Designing a nanobody against a DUF4926 domain

An acidic protein surface poses a chemical problem: its carboxylates are comfortable in water, and a binder that covers them must replace the hydrogen bonds they lose. The site considered here, on a DUF4926 domain-containing protein from an unclassified Shinella, mixes such groups with polar and nonpolar side chains, so charge and shape must be matched together. The binder is a 124-residue nanobody. Every structure and effect described comes from computational prediction, with none measured.

Target sequence: MIGQYDYIFRHYGVRPVVGGRVEHTVTGEFGTILKEADTHKHYVHVRFDGCDQPGLCHPMELDFLAPDEIEGASAPSSSGTGGTNDVA

Starting nanobody: EVQLVESGGGLVQPGGSLRLSCAASGRIPSVKIMGWYRQAPGKGRELVAGIKVRVGVTGYADSVKGRFTISRDNAKNTLYLQMNSLRPEDTAVYYCAFHGRRRTGGRLRRVHYWGQGTLVTVSS

The predicted pose of the binder on its target:
């Protein structure tokens, strides 16, 4: 770790990763996590797709996307095994 | 189709308490985040409280921390918000929302549901 988002890690058990992808729960917009802002250490610094200016977001307003959740990602190799029953 | 239905809103005096409920009318697979949001007249919709389902972490907006408690009942697919020490500035329409992603036919798609809202008015 390079000392980014330590406050959020301590308080929420998740560390935002610079370059990681998020989706905003209110707007549905996708964005990229930037370096921690100089102020508001309890917020995540995000540049949303199609927006020139980054913003600060509460960690609970963000869905931190796993690599297999990013648009265009292939299904995991095991997703089809017994797959018709997996969603129940 | 799935609907979220909020209940428990009403008129209450400052310092009072209310408990909001949000029931899902069907199965909502692959939910990652459950949350309460609110919108006061002339303002945008803002976070009140959330649960990240996978890890179980709860979080609160600064303005409600220590006064509100989010919880859930997995068996009934129900989300709750206990609101204590209510203030006039808590007056708003409160919405629940379930957010997630599911794989359908190998494609990953957004799952996002909002309730219609329940009004909370805090006034003497």
């Amino acid at each position: 770790m390079i000392g980014q988002y330590d406050y959020i890690f301590r308080h929420y058990g998740v560390r935002p990763v610079v370059g990681g992808r998020v989706e905003h729960t209110v707007t549905g917009e996708f964005g990229t996590i930037l370096k921690e802002a100089d102020t508001h250490k309890h917020y995540v610094h995000v540049r949303f797709d199609g927006c020139d200016q980054p913003g600060l977001c509460h960690p609970m307003e963000l869905d931190f996307l796993a690599p297999d959740e990013i648009e265009g990602a292939s299904a995991p190799s095991s997703s089809g095994t017994g797959g018709t029953n997996d969603v129940a | 189709e799935v609907q979220l239905v909020e209940s428990g809103g009403g008129l209450v005096q400052p310092g009072g308490s209310l408990r909001l409920s949000c029931a899902a009318s069907g199965r909502i697979p692959s939910v990652k985040i459950m949350g309460w949001y609110r919108q006061a007249p002339g303002k945008g919709r803002e976070l009140v409280a959330g649960i990240k389902v996978r890890v179980g972490v709860t979080g609160y907006a600064d303005s409600v921390k220590g006064r509100f408690t989010i919880s859930r009942d997995n068996a009934k697919n129900t989300l709750y918000l206990q609101m204590n020490s209510l203030r006039p500035e808590d007056t708003a329409v409160y919405y629940c929302a379930f957010h997630g992603r599911r794989r359908t036919g190998g494609r990953l798609r957004r799952v996002h549901y909002w309730g219609q809202g329940t009004l909370v008015t805090v006034s003497s």

Numbering is sequential along each chain and follows no antibody scheme. In the starting model, the nanobody's Lys32 in CDR1, Arg54 in CDR2, and His99, Arg101 and Arg110 in CDR3 face an acidic patch that includes the target's Glu23, Asp63 and Glu69. Other CDR2 and framework residues meet the target's Tyr12, Thr25, Val26 and the loop from His58 to Glu61. Each step alters the parent, meaning the best design up to that point, and is compared with it.

Step 1. Tyrosine in place of Gly50, in CDR2, is predicted to impair binding severely. The glycine only grazes the target's Met60, and the tyrosine variant yields no reliable model of the complex, so its contacts cannot be read. A plausible inference is that this position has no room for a side chain. The parent keeps its glycine.

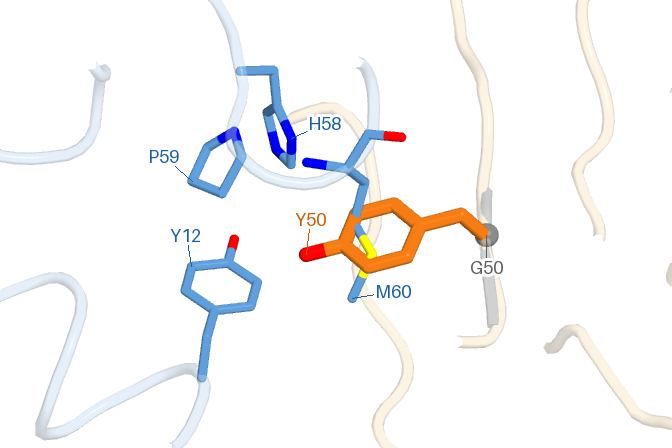
Tyrosine in place of Gly50, laid onto the parent's pose near the target's Tyr12, His58, Pro59 and Met60, with the old side chain gray, the new one orange and target residues blue. Each close-up shows one of several predicted models, with close polar atoms joined by dashes; the description keeps to bonds found in a majority of the models.

Step 2. Arginine in place of Gly59, also in CDR2, is predicted to be highly damaging. This glycine lies lightly against the target's Tyr12 and Met60, and the variant again has no dependable pose. Positive charge may seem apt for an acidic target, but these neighbors are uncharged, and a long side chain probably crowds them. Gly59 stays.

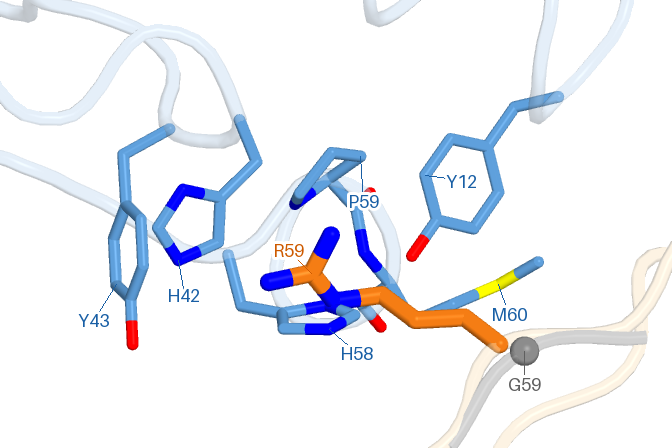
Arginine in place of Gly59, laid onto the parent's pose, with the target's Tyr12, His42, Tyr43, His58, Pro59 and Met60.

Step 3. Valine in place of Thr104, in CDR3, is predicted to improve binding. Neither residue makes a lasting contact with the target, but the pose shifts. The binder's Arg101 trades its salt bridge to the target's Glu23 for one to Glu69, His112 gains a hydrogen bond to Glu23, and the backbone of Arg110 bonds to that of the target's Ala75. Exchanging a hydroxyl for a methyl may act indirectly, through the way the loop settles. This variant becomes the parent.

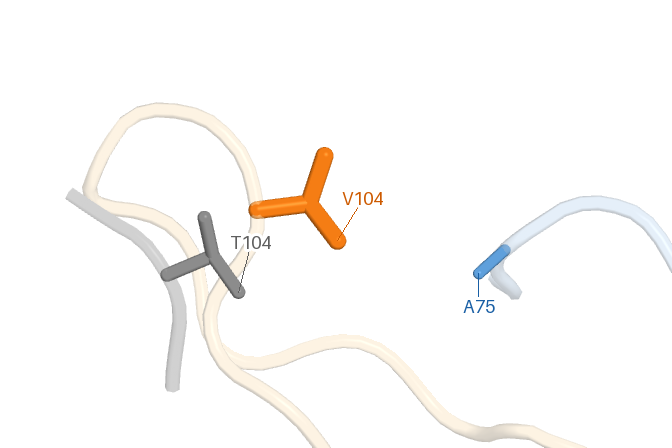
Valine in place of Thr104, with the earlier binder laid onto the new pose and the target's Ala75 drawn.

Step 4. With proline in place of Gly50, predicted affinity is much lower. Proline packs against the target's Met60 more closely than glycine does, yet the binder moves and loses the backbone hydrogen bonds from its Tyr60 to the target's His58 and from its Arg110 to Ala75. Even this compact ring seems to obstruct the fit, and it also restricts the backbone. The substitution is discarded.

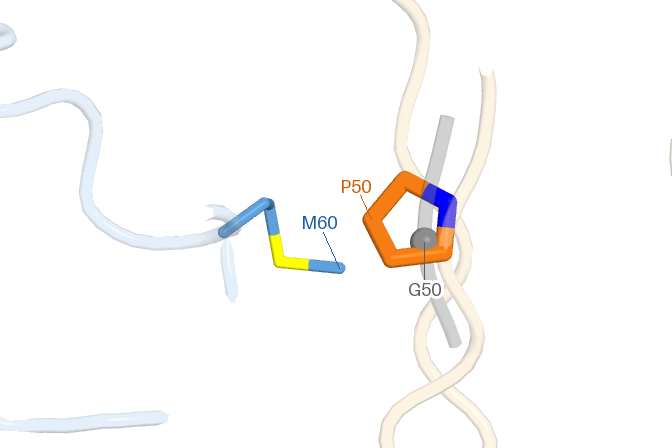
Proline in place of Gly50, beside the target's Met60.

Step 5. Tryptophan in place of Ile33, in CDR1, together with phenylalanine in place of Tyr113, in CDR3, is predicted to be strongly deleterious. Ile33 packs on the target's Asp63, whereas the tryptophan hydrogen-bonds to the backbone of Met60. Position 113 gives up a faint contact with the target's Ser78. In the shifted pose, the binder's Tyr37 switches its hydrogen bond from Thr25 to Glu61 and His99 gains one to Glu23, while Lys52 loses its bond to the Pro59 backbone and Arg101 its salt bridge to Glu69. The bulky indole is the likelier cause, but the two effects are not separated. Neither change is kept.

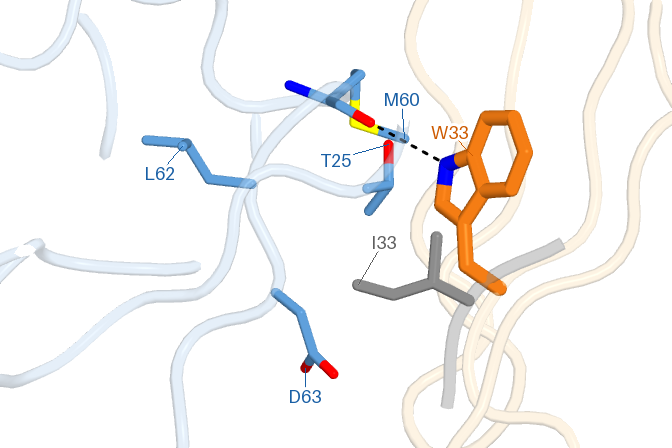
Tryptophan in place of Ile33, with the target's Thr25, Met60, Leu62 and Asp63.

Step 6. Arginine in place of Gly50 is predicted to be very damaging. The light touch on the target's Met60 gives way to a complex that cannot be modelled with confidence. Aromatic, cyclic and flexible charged residues have now all fared badly here, which suggests that the space or backbone freedom glycine offers is what counts. The parent is unchanged.

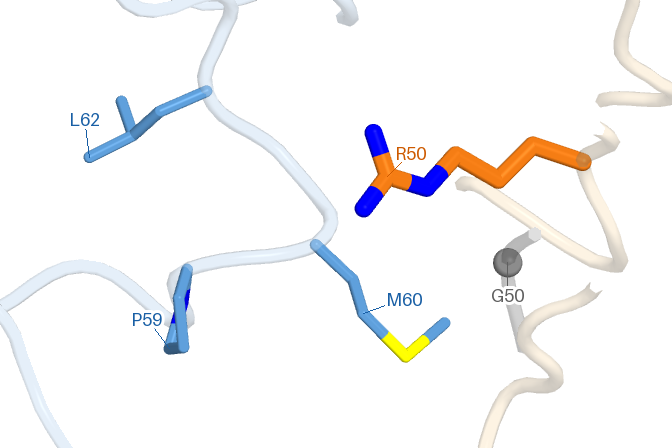
Arginine in place of Gly50, with the target's Pro59, Met60 and Leu62.

Step 7. Leucine in place of Ile51, in CDR2, is predicted to be tolerated. Both isomers merely brush the target's Met60, so the branching of the side chain probably matters little to the interface. The pose moves and the backbone bond between the binder's Arg110 and the target's Ala75 disappears, at no evident cost. With nothing gained, Ile51 is retained.

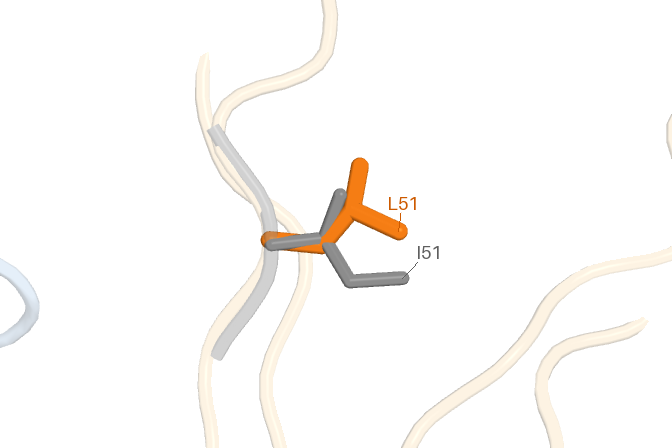
Leucine in place of Ile51, with no target residue near enough to draw.

Step 8. Glycine in place of His112, in CDR3, is predicted to be neutral. The histidine's hydrogen bond to the target's Glu23 is lost, the glycine holds no contact, and the shifted pose also lacks the bond from the binder's Arg110 to Ala75. Both interactions appear dispensable: a hydrogen bond in a model may be worth little more than the bonds to water that it replaces. His112 remains.

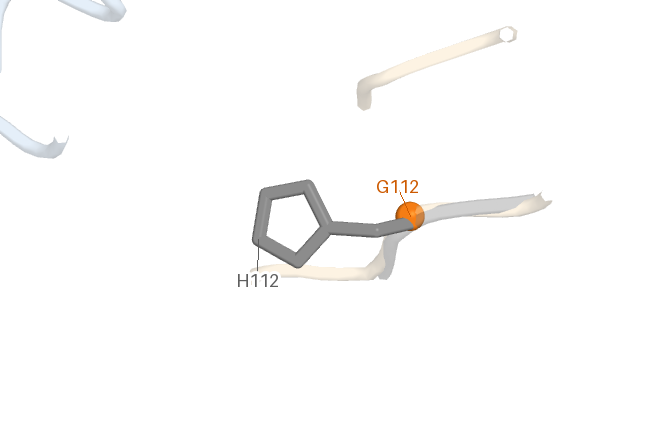
Glycine in place of His112, with the earlier binder laid onto the new pose and no target residue near enough to draw.

Step 9. Tyrosine in place of Leu108 and leucine in place of Val111, both in CDR3, are together predicted to be advantageous. Leu108 scarcely reaches the target's Ile70, while the tyrosine packs against Asp68 and Glu69. Position 111 loses a marginal contact with the target's Ala75, as the pose shifts and the binder's Arg110 lets go of the same residue. A broad ring with a polar tip could suit this exposed acidic helix, although neither substitution is tested alone. Both enter the parent.

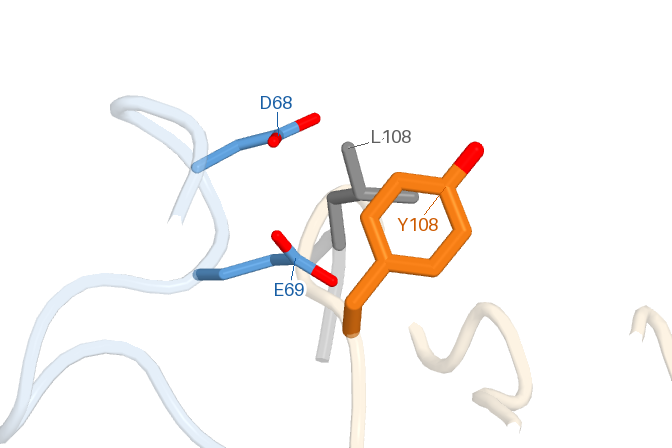
Tyrosine in place of Leu108, with the target's Asp68 and Glu69.

Step 10. Isoleucine in place of Ser30, in CDR1, leaves predicted affinity about the same. Neither side chain keeps in contact with the target, so the added nonpolar surface presumably has nothing to bury against. The parent keeps serine.

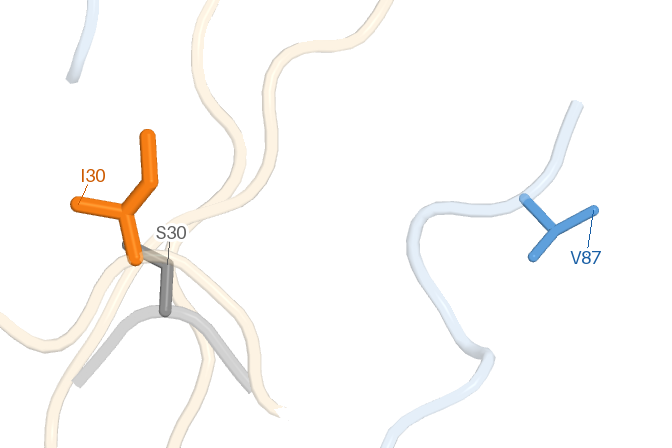
Isoleucine in place of Ser30, with the target's Val87.

Step 11. Lysine in place of Arg109, in CDR3, is predicted to have little effect on binding. The pose shifts, but neither residue engages the target steadily. Since the positive charge is conserved, this suggests only that the guanidinium group itself is unnecessary. The change is not adopted.

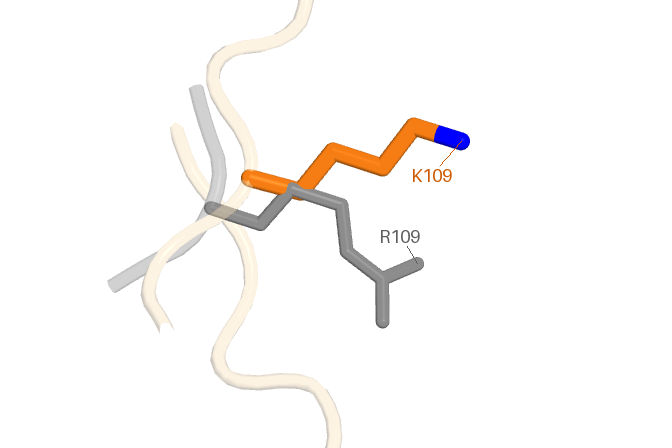
Lysine in place of Arg109, with the earlier binder laid onto the new pose and no target residue near enough to draw.

Step 12. Aspartate in place of Arg110, in CDR3, is predicted to impair binding. In the parent, this arginine packs on the target's Glu23 and Phe30 and forms salt bridges with Glu23, Asp63 and Glu69. Aspartate gives these up and brings a negative charge close to Glu23. The binder moves, and its Arg101 swaps Glu69 for Glu23. Lost attraction, lost packing and new repulsion probably all contribute, so Arg110 is kept.

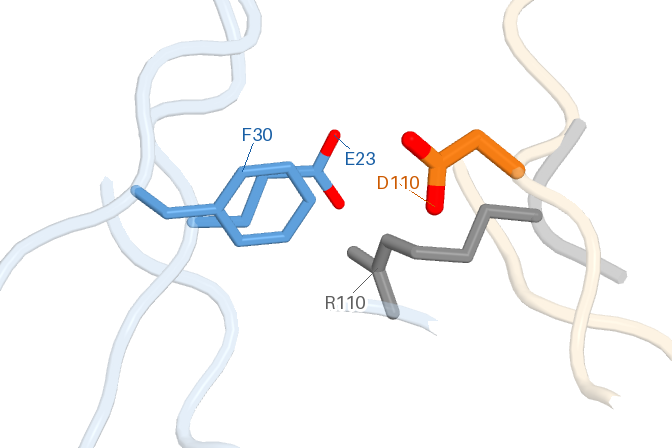
Aspartate in place of Arg110, with the earlier binder laid onto the new pose beside the target's Glu23 and Phe30.

Step 13. Histidine in place of Val57, in CDR2, gives lower predicted affinity. Valine rests on the target's Tyr12, and histidine, in a shifted pose, touches Gly13 as well. Wider contact does not explain a loss, though the larger, more polar ring may fit against the tyrosine less well than a compact aliphatic group. Val57 stays.

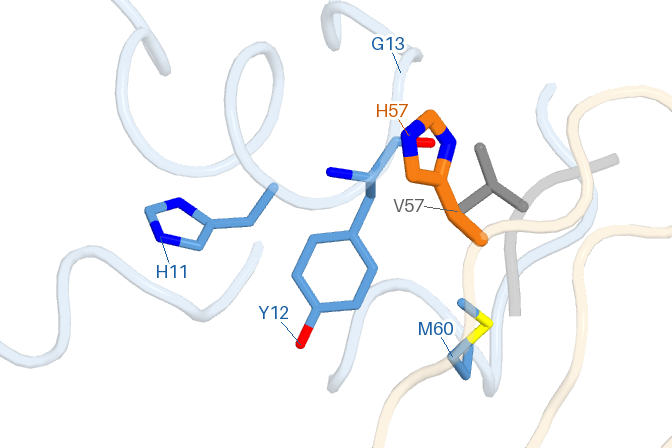
Histidine in place of Val57, with the target's His11, Tyr12, Gly13 and Met60.

Step 14. Methionine in place of Arg101, combined with asparagine in place of Tyr108, is predicted to be tolerated. At position 101, a salt bridge to the target's Glu69 becomes a packing contact with that residue. At position 108, packing on Asp68 and Glu69 is replaced by a hydrogen bond to the Asp68 backbone. This helix seems to accept several kinds of partner, though a gain at one position could be masking a loss at the other. The parent keeps Arg101 and Tyr108.

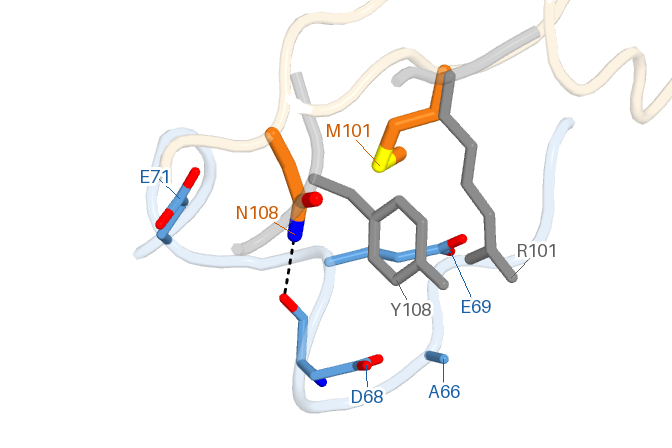
Methionine in place of Arg101 and asparagine in place of Tyr108, with the target's Ala66, Asp68, Glu69 and Glu71.

Step 15. Tyrosine in place of His99, in CDR3, is predicted to be beneficial. In the parent, the histidine simply packs on the target's Thr25. Tyrosine keeps that contact and also packs against and hydrogen-bonds to Glu23 and Asp63, probably because its longer side chain carries a donor within reach of the carboxylates. As the pose adjusts, the binder's Lys65 bonds to the target's Tyr7, and Arg101 regains its Glu23 salt bridge and packs on Leu65. The binder gives up the packing of Ile33 on Asp63 and of Leu47 on Met60, along with the bond from Tyr37 to Thr25. Tyr99 is carried forward.

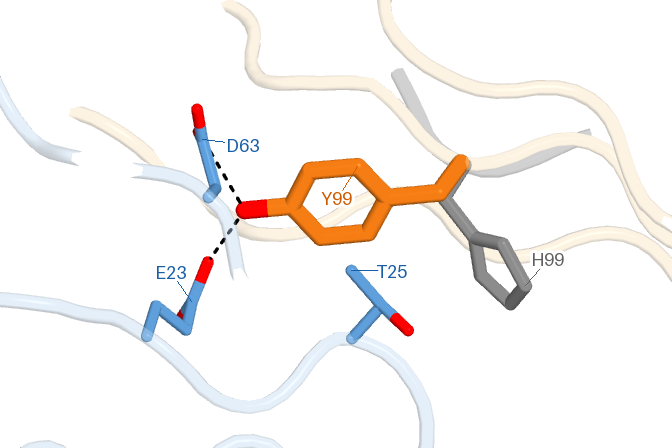
Tyrosine in place of His99, with the earlier binder laid onto the new pose beside the target's Glu23, Thr25 and Asp63.

Step 16. Tyrosine in place of Ile33 is predicted to impair binding greatly. The isoleucine now only skims the target's Thr25, Met60 and Leu62. Tyrosine packs on Met60, while the binder's Arg110 loses its packing on Glu23. These modest changes hardly account for so large an effect, but together with the tryptophan variant they suggest that a big aromatic ring does not fit here. Ile33 is retained.

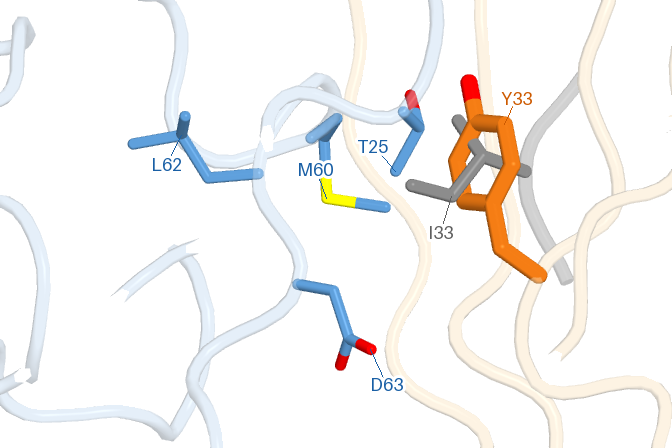
Tyrosine in place of Ile33, with the target's Thr25, Met60, Leu62 and Asp63.

Step 17. Glycine in place of Ser30 is predicted to be neutral. The position still makes no persistent contact, and a new hydrogen bond from the binder's Tyr108 to the target's Asp68 brings no clear benefit. As with isoleucine, the side chain seems to lie outside the working interface. The parent stands.

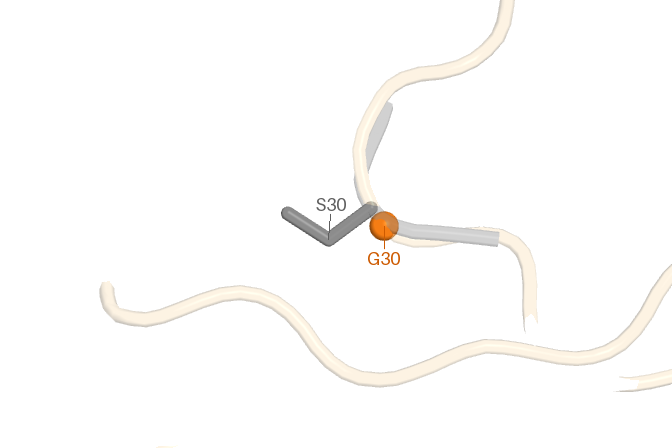
Glycine in place of Ser30, with no target residue near enough to draw.

The best design overall is the one from step 15, which differs from the start at Tyr99, Val104, Tyr108 and Leu111. Its interface is modelled with confidence, and it is predicted to bind far better than the starting nanobody.

Final nanobody: EVQLVESGGGLVQPGGSLRLSCAASGRIPSVKIMGWYRQAPGKGRELVAGIKVRVGVTGYADSVKGRFTISRDNAKNTLYLQMNSLRPEDTAVYYCAFYGRRRVGGRYRRLHYWGQGTLVTVSS

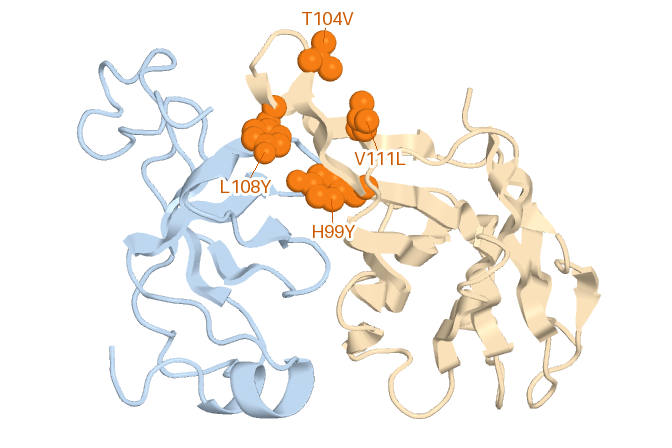
The whole final complex, with the target pale blue, the binder pale orange and the side chains that differ from the start as orange spheres.

At the target's acidic patch, the predictions favor hydrogen-bond donors and positive charge. The binder's Tyr99 spans Glu23 and Asp63, Lys32 pairs with Asp63 and Glu69, and Arg101 pairs with Glu23 and Glu69, although its charge may be replaceable. Position 110 favors arginine over an acidic residue, and in the final model it packs on Glu23 and Gly28 and bonds to the backbone of Thr25 and Val26. Valine at 104 and the Tyr108 and Leu111 pair are also favored, while positions 30, 51, 109 and 112 are indifferent to the changes tried.

Around the target's Met60 and Tyr12, the predictions favor a close fit with little bulk: glycine at binder positions 50 and 59, isoleucine at 33 and valine at 57. Beside them, the binder's Lys52 bonds to the target's backbone, and framework residues Tyr37, Leu47, Tyr60, Asp62 and Lys65 complete the modelled interface, though none of these is varied. The changes to avoid are side chains at the two glycines, large rings at 33, histidine at 57 and negative charge next to the target's Glu23.